Engineer: The binder covers a face of beta strands and the neighbouring helices on a DUF2294 domain-containing protein from Brevibacillus.

Target: MMKKTVEQGSLEQEIMTFVSAFIKKTNGRGPRDVKVKMVDNLMLYFIEGILSPMEKYILQSPQGKSTIFEARRLYVENIKEERVAAFEKILNAKVIDHYIGWDLDKDSAVGVVVYEK

Starting minibinder, 91 residues: SKKKKKRVYEFNFESLGDGGKDRLRFRFVIGSEDLDEEELIEQLKEALKVVEQLLKDVSDEDDPETRRMLLAIKAVLEFLLEEVEEELAAQ

Predicted starting complex, target first:
């Protein structure tokens, strides 16, 4: 019977803290909530409260979703190296892939980091 | 009865490669009209069956990036299922 260790729980907490701080640094406002789950060589993080007030106004327009989605994609591209380096340091492991999904209607995002064990 | 808000998950997954032109995109929408935890659990389980079938039907001859994305999507669905099951058990 395999259970989450104390060390795994501490690592998840460290990732939660980093993700919250990084979002506050790069978006100007911290998220409402962050959850982290680690399974094998995958690290998942779920974020609520990602939209800025400006983005919420933009979303009222018919093309608002596509505009914010593209802006957020570019944002992720421009912070990728910094974010990957931080994840590699926290995980003490090489990051192979990083997937991001957005749900703008729910003001939420999900990330999945694939790393070498 | 009246519903103010549905419990709906809509995600658009894209690989964060080198700005690739042929990015894999996966969109899934899960939710119920009544925010019934039992119905949401059923929909999440059905989505997992689809992803597991895609993992079997996509041969190992496809590129590894497709497989990694499907495994990532599976992990997300499993996490969401666990969350909803915990909410139901807490009632």
């Amino acid at each position: 019977m395999m259970k989450k260790t104390v060390e795994q729980g501490s690592l998840e907490q460290e990732i939660m803290t980093f993700v919250s701080a990084f979002i506050k640094k790069t978006n100007g406002r911290g998220p409402r909530d962050v959850k982290v789950k680690m399974v094998d060589n995958l690290m998942l993080y779920f974020i609520e409260g990602i939209l800025s007030p400006m983005e919420k106004y933009i979303l009222q327009s018919p093309q608002g979703k596509s505009t914010i989605f593209e802006a957020r994609r570019l944002y992720v591209e421009n912070i990728k190296e910094e974010r990957v380096a931080a994840f590699e340091k926290i995980l003490n492991a090489k990051v192979i892939d990083h997937y991001i999904g957005w749900d703008l209607d729910k003001d939420s995002a999900v990330g999945v980091v694939v790393y070498e064990k | 009865s009246k519903k103010k808000k549905k419990r709906v998950y809509e995600f658009n997954f894209e690989s964060l490669g080198d700005g690739g032109k042929d990015r894999l995109r996966f969109r899934f929408v899960i939710g119920s009209e009544d925010l019934d935890e039992e119905e949401l659990i059923e929909q999440l389980k059905e989505a997992l069956k689809v992803v597991e079938q895609l993992l079997k039907d996509v041969s190992d001859e496809d590129d590894p990036e497709t497989r990694r994305m499907l495994l990532a999507i599976k992990a997300v669905l499993e996490f969401l299922l666990e969350e909803v099951e915990e909410e139901l058990a807490a009632q």

Analyst: Every structure and binding change here is a computed prediction, not an observation. Each binder mutant is compared with the parent sequence, the best design so far.

Engineer: Should Glu14Lys be avoided?

Analyst: Yes, predicted binding drops. Glu14, on the binder's first strand, only grazes target Arg73. Lysine may repel that arginine, but the mutant has no reliable pose to confirm it.

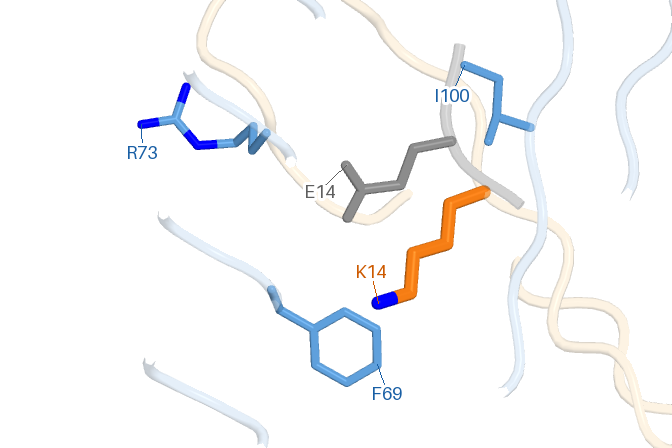
Glu14Lys with target Phe69, Arg73 and Ile100; the old side chain is gray, the new orange and the target's residues blue. The close-ups each come from a single predicted structure, whose polar contacts are dashed; a bond that most other predictions lack is treated as absent in the text.

Engineer: Does Ala75Leu favour or disfavour binding?

Analyst: It strongly favours predicted binding and joins the parent sequence. On the binder's second helix, alanine touches only target Leu44. Leucine also reaches target Lys37, Val39 and Leu42, probably filling a largely hydrophobic patch.

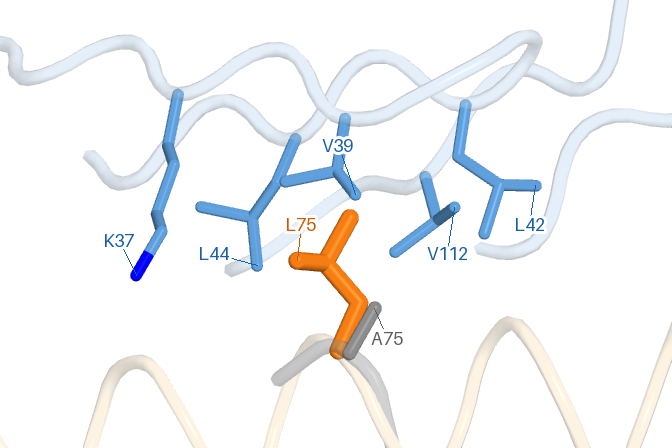
Ala75Leu with target Lys37, Val39, Leu42 and Leu44.

Engineer: Are Asp62Lys and Leu80Phe likely to make the binder stickier?

Analyst: Yes, it is predicted to be stickier, and both are kept. Binder Leu80 has no lasting contact, whereas phenylalanine meets target Phe46, plausibly adding aromatic packing. Loop position 62 stays off the target, though its charge could contribute.

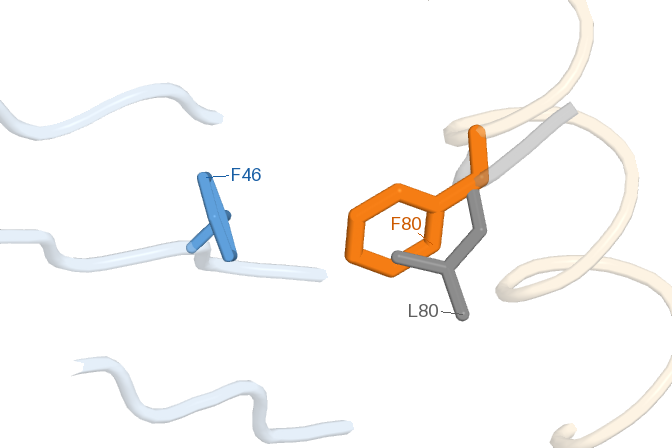
Leu80Phe with target Phe46.

Engineer: True or false: Lys6Pro with Ala72Ile changes binding very little.

Analyst: True, as modelled, so neither is kept. Isoleucine adds target Leu42 to alanine's contacts with target Tyr99 and Val112, while proline loses a marginal contact. Binder Arg68 loses its salt bridge to target Asp97, so gains and losses may cancel.

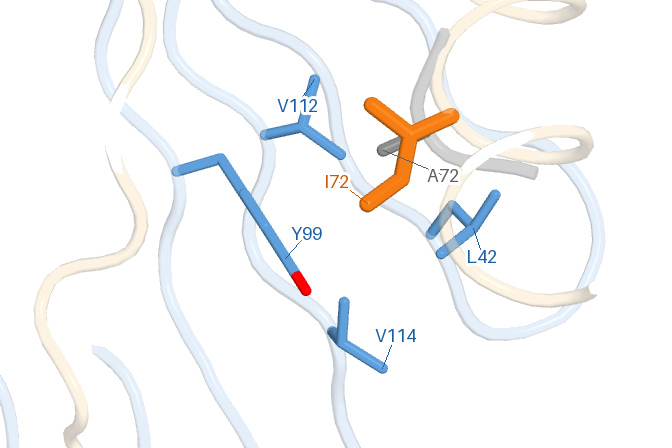
Ala72Ile with target Leu42, Tyr99, Val112 and Val114.

Engineer: Is the Gly17Leu, Asp18Ala mutant a downgrade?

Analyst: No, a predicted upgrade, and both carry forward. In this binder loop, glycine's backbone hydrogen bond to target Lys80 gives way to leucine packing against target Lys80, Val84, Asp97 and His98. Position 18 remains peripheral. Burying leucine may explain the gain, but neither mutation is tested alone.

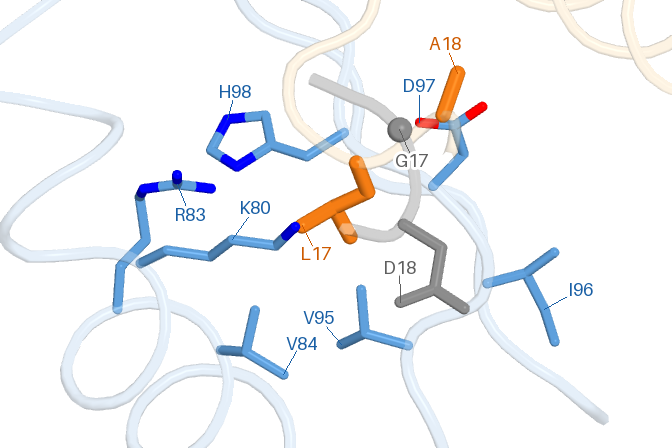
Gly17Leu and Asp18Ala with target Lys80, Val84, Asp97 and His98.

Engineer: Should we avoid Val8His?

Analyst: Yes, computed binding falls. Either loop residue merely brushes target Asp103 and Lys106. Neighbouring binder Tyr9 loses its packing against target Phe46, Asp103 and Lys106, suggesting an indirect cost.

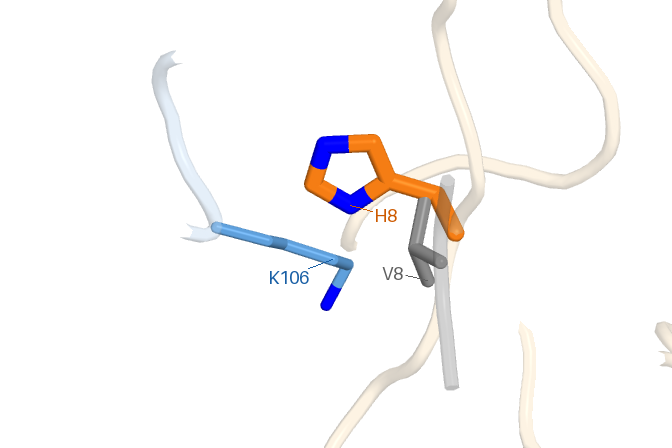
Val8His with target Lys106.

Engineer: Comment on whether Phe13Leu, Leu16Thr and Arg68Lys together favour binding.

Analyst: They do in the prediction, and all enter the parent sequence. Binder Thr16 retains backbone pairing with target His98 and adds hydrogen bonds to target Arg83, Asp97 and His98, so a small polar residue seems to suit this strand edge. Binder Leu13 keeps target Tyr99 and Ile100 but releases Val110 and Val112, while binder Lys68 preserves the salt bridge. The credit cannot be divided.

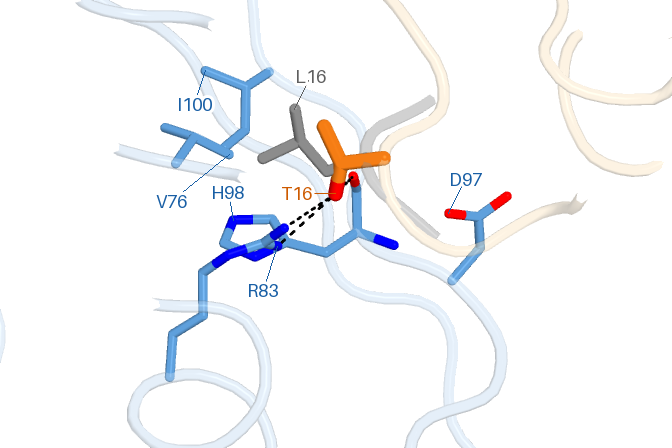
Leu16Thr with target Val76, Arg83, Asp97, His98 and Ile100.

Engineer: Is Glu65Asn likely to make the binder stickier?

Analyst: No, expected binding is about unchanged, so Glu65 stays. Asparagine removes a negative charge near target Asp97, but binder Lys68, on the same helix, loses its salt bridge to that aspartate, perhaps offsetting the relief.

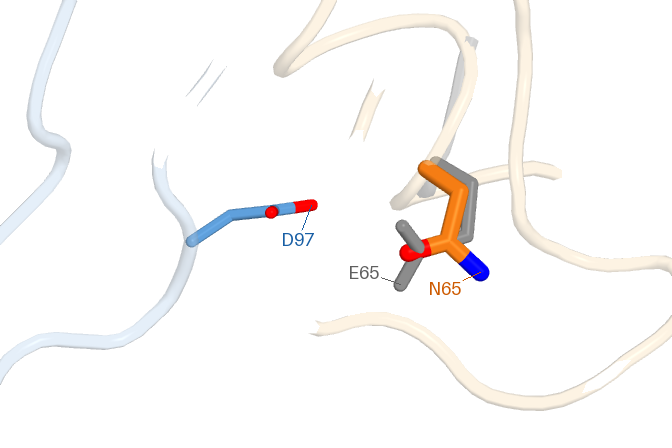
Glu65Asn with target Asp97.

Engineer: True or false: Val8Tyr with Lys68Tyr makes little difference.

Analyst: False; modelled binding deteriorates. Binder Tyr68 lies against target Ile96, Tyr99 and Val114 but cannot form lysine's salt bridge. Position 8 keeps its backbone hydrogen bond to target Lys106, yet binder Tyr9 again loses packing. Either mutation could be responsible.

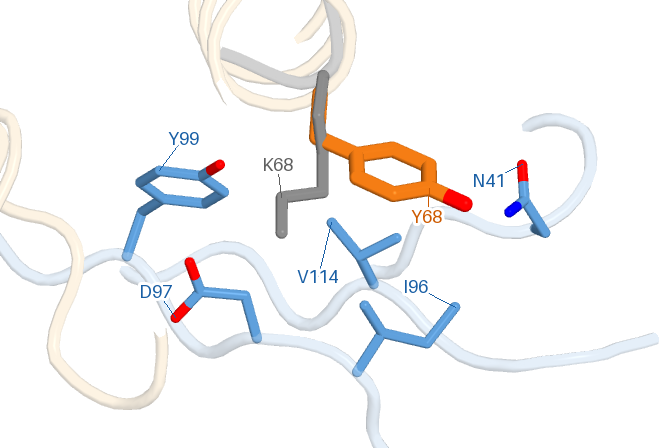
Lys68Tyr with target Ile96, Asp97, Tyr99 and Val114.

Engineer: Should the Arg23Leu, Phe79Ser, Glu82Lys mutant count as a downgrade?

Analyst: Yes, a large predicted one, with no dependable pose. In the parent sequence, Arg23 and Glu82 form salt bridges with target Glu77 and Lys37 respectively, and Phe79 covers target Lys35, Lys37, Leu44 and Phe46. The mutations presumably sacrifice both charge pairing and packing.

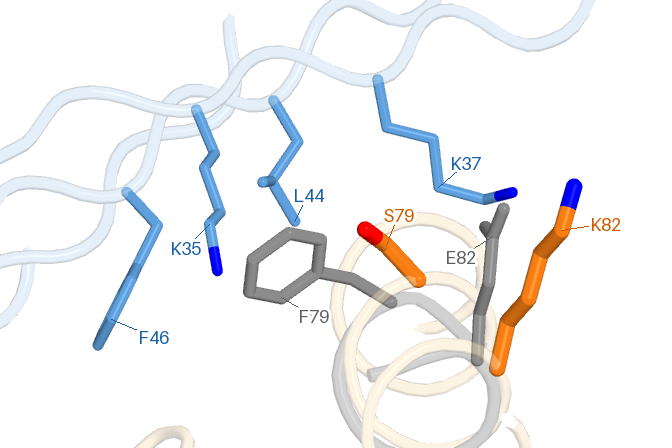
Phe79Ser and Glu82Lys, laid onto the parent's pose, with target Lys35, Lys37, Leu44 and Phe46.

Engineer: Should the combination of Ala18Glu, Glu65Arg and Phe79Tyr be avoided?

Analyst: Yes, predicted binding weakens. The more polar binder Tyr79 loses target Leu44, and binder Glu18 and Arg65 make little or no contact. Binder Thr16 and Lys68 also lose bonds to target Asp97, so the cause is unresolved.

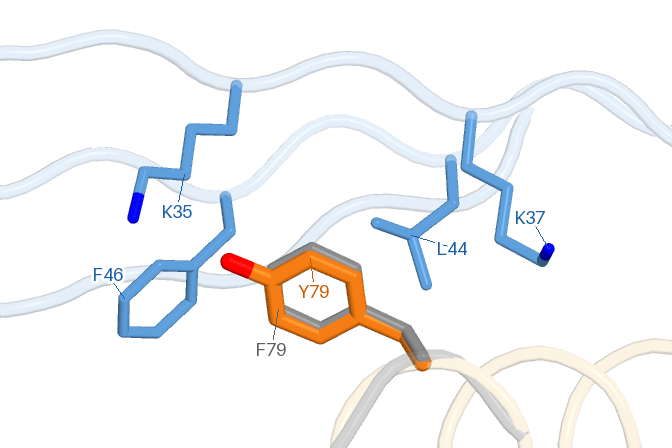
Phe79Tyr with target Lys35, Lys37, Leu44 and Phe46.

Engineer: Do Glu10Tyr, Met69Ala and Ala72Phe favour or disfavour binding?

Analyst: Together they strongly disfavour computed binding. Binder positions 69 and 72 both lose target Tyr99, although phenylalanine reaches target Leu42. Position 10 loses its backbone hydrogen bond to target Asp103. Redistributing bulk along the helix may spoil its fit over the target's tyrosine.

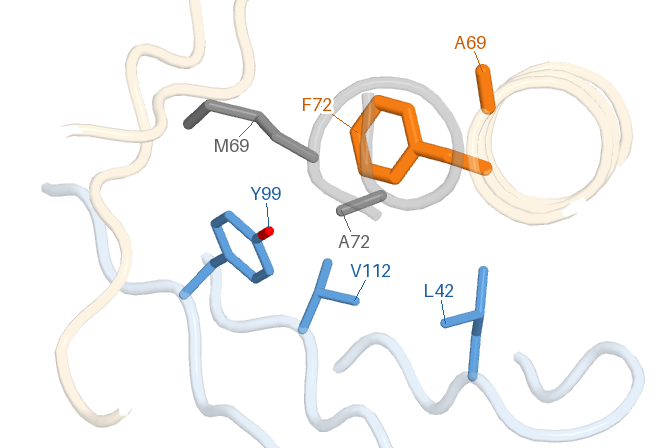
Ala72Phe and Met69Ala with target Leu42, Tyr99 and Val112.

Engineer: Would Phe11Thr, Glu14Gln and Leu17Asn make the binder stickier?

Analyst: No, it is expected to be far less sticky. Binder Phe11 spreads across the target's strands, whereas threonine retains only target Val110. Glutamine loses Glu14's salt bridge to target Arg73. Asparagine makes hydrogen bonds but abandons target Val84 and His98. All three losses could matter.

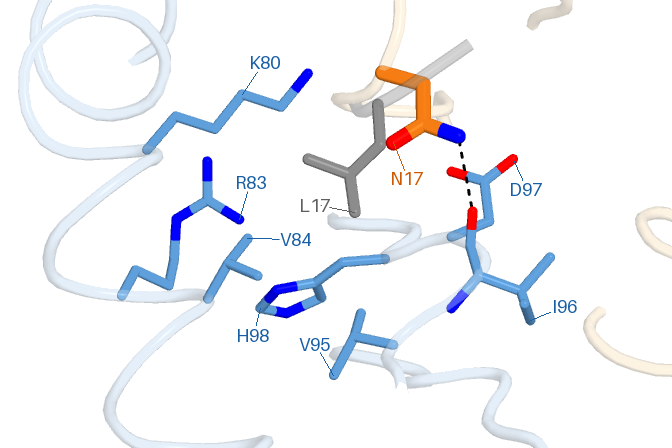
Leu17Asn with target Lys80, Val84, Ile96, Asp97 and His98.

Engineer: True or false: Glu10Lys, Ile73Ala and Leu77Tyr together change binding very little.

Analyst: False; predicted binding improves, and all are kept. Their own contacts do not explain it: position 10 keeps its backbone hydrogen bond to target Asp103, and neither helix position steadily touches the target. Elsewhere, binder Tyr9 gains a hydrogen bond to target Glu48, possibly reflecting a subtle shift.

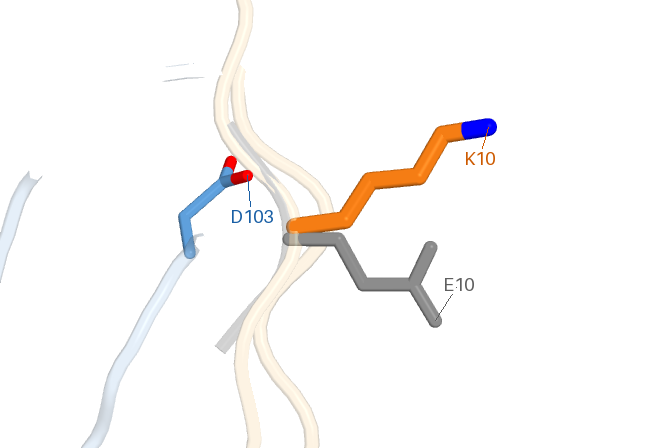
Glu10Lys with target Asp103.

Engineer: Is the Phe11Tyr, Leu17Val, Glu82Asp mutant a step down?

Analyst: Yes, a modelled downgrade. Valine is shorter than leucine and loses target Lys80. Tyrosine adds a hydrogen bond to target Ser108, and aspartate keeps the salt bridge to target Lys37. Binder Tyr9 loses its bond to target Glu48, but no single cause is isolated.

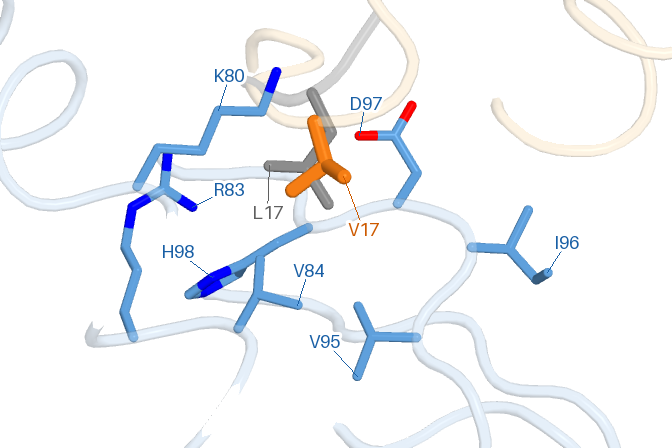
Leu17Val with target Lys80, Val84, Asp97 and His98.

Engineer: Should Val8His with Glu14Lys be avoided?

Analyst: Yes, predicted binding drops sharply. Lysine keeps backbone pairing with target Ile100 but forfeits the salt bridge to target Arg73, which it probably repels. Histidine remains peripheral. Each mutation is also predicted to hurt alone in an earlier parent sequence.

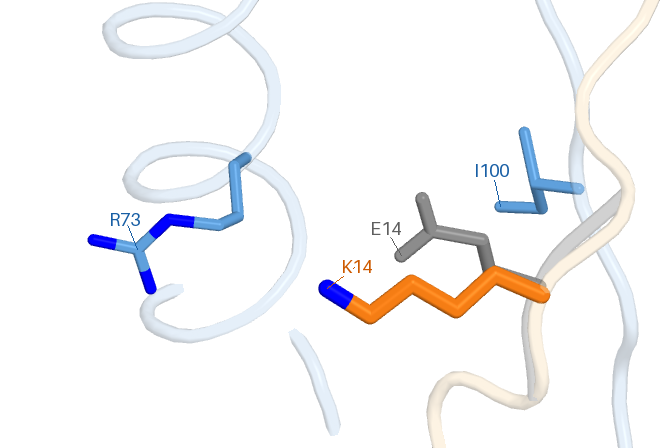
Glu14Lys with target Arg73 and Ile100.

Engineer: Which design comes out best?

Analyst: The one carrying Glu10Lys, Phe13Leu, Leu16Thr, Gly17Leu, Asp18Ala, Asp62Lys, Arg68Lys, Ile73Ala, Ala75Leu, Leu77Tyr and Leu80Phe. It is predicted to bind far better than the start, with a confidently modelled interface.

Final sequence: SKKKKKRVYKFNLESTLAGGKDRLRFRFVIGSEDLDEEELIEQLKEALKVVEQLLKDVSDEKDPETRKMLLAAKLVYEFFLEEVEEELAAQ

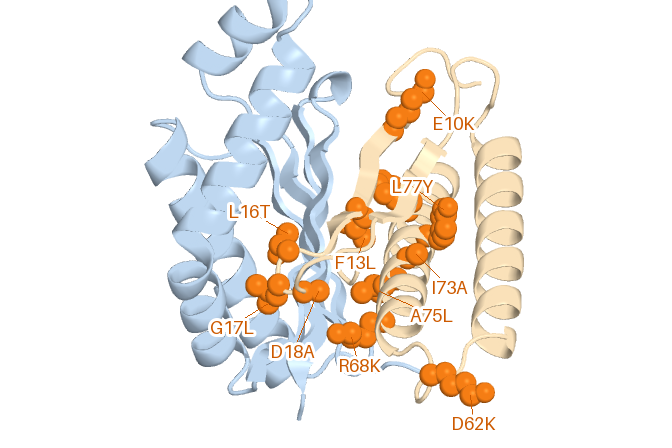
The final complex, with the target pale blue, the binder pale orange and side chains that differ from the start as orange spheres.

Engineer: What does this target want from a binder?

Analyst: The predictions favour hydrophobic cover for its strands. Binder Leu75 has the clearest support. Evidence from combined mutations also points to phenylalanine at binder positions 11, 79 and 80, leucine at 17, and Met69 and Ala72 over target Tyr99.

They also favour backbone pairing with target His98 and Ile100, a hydrogen-bonding threonine at binder position 16, and complementary charges: binder Glu14 facing target Arg73 and, less certainly, binder Arg23 and Glu82 facing target Glu77 and Lys37. They argue against lysine at binder position 14, histidine at 8, and combinations that shrink the main hydrophobic side chains at 11, 17, 69 and 79 or make them polar.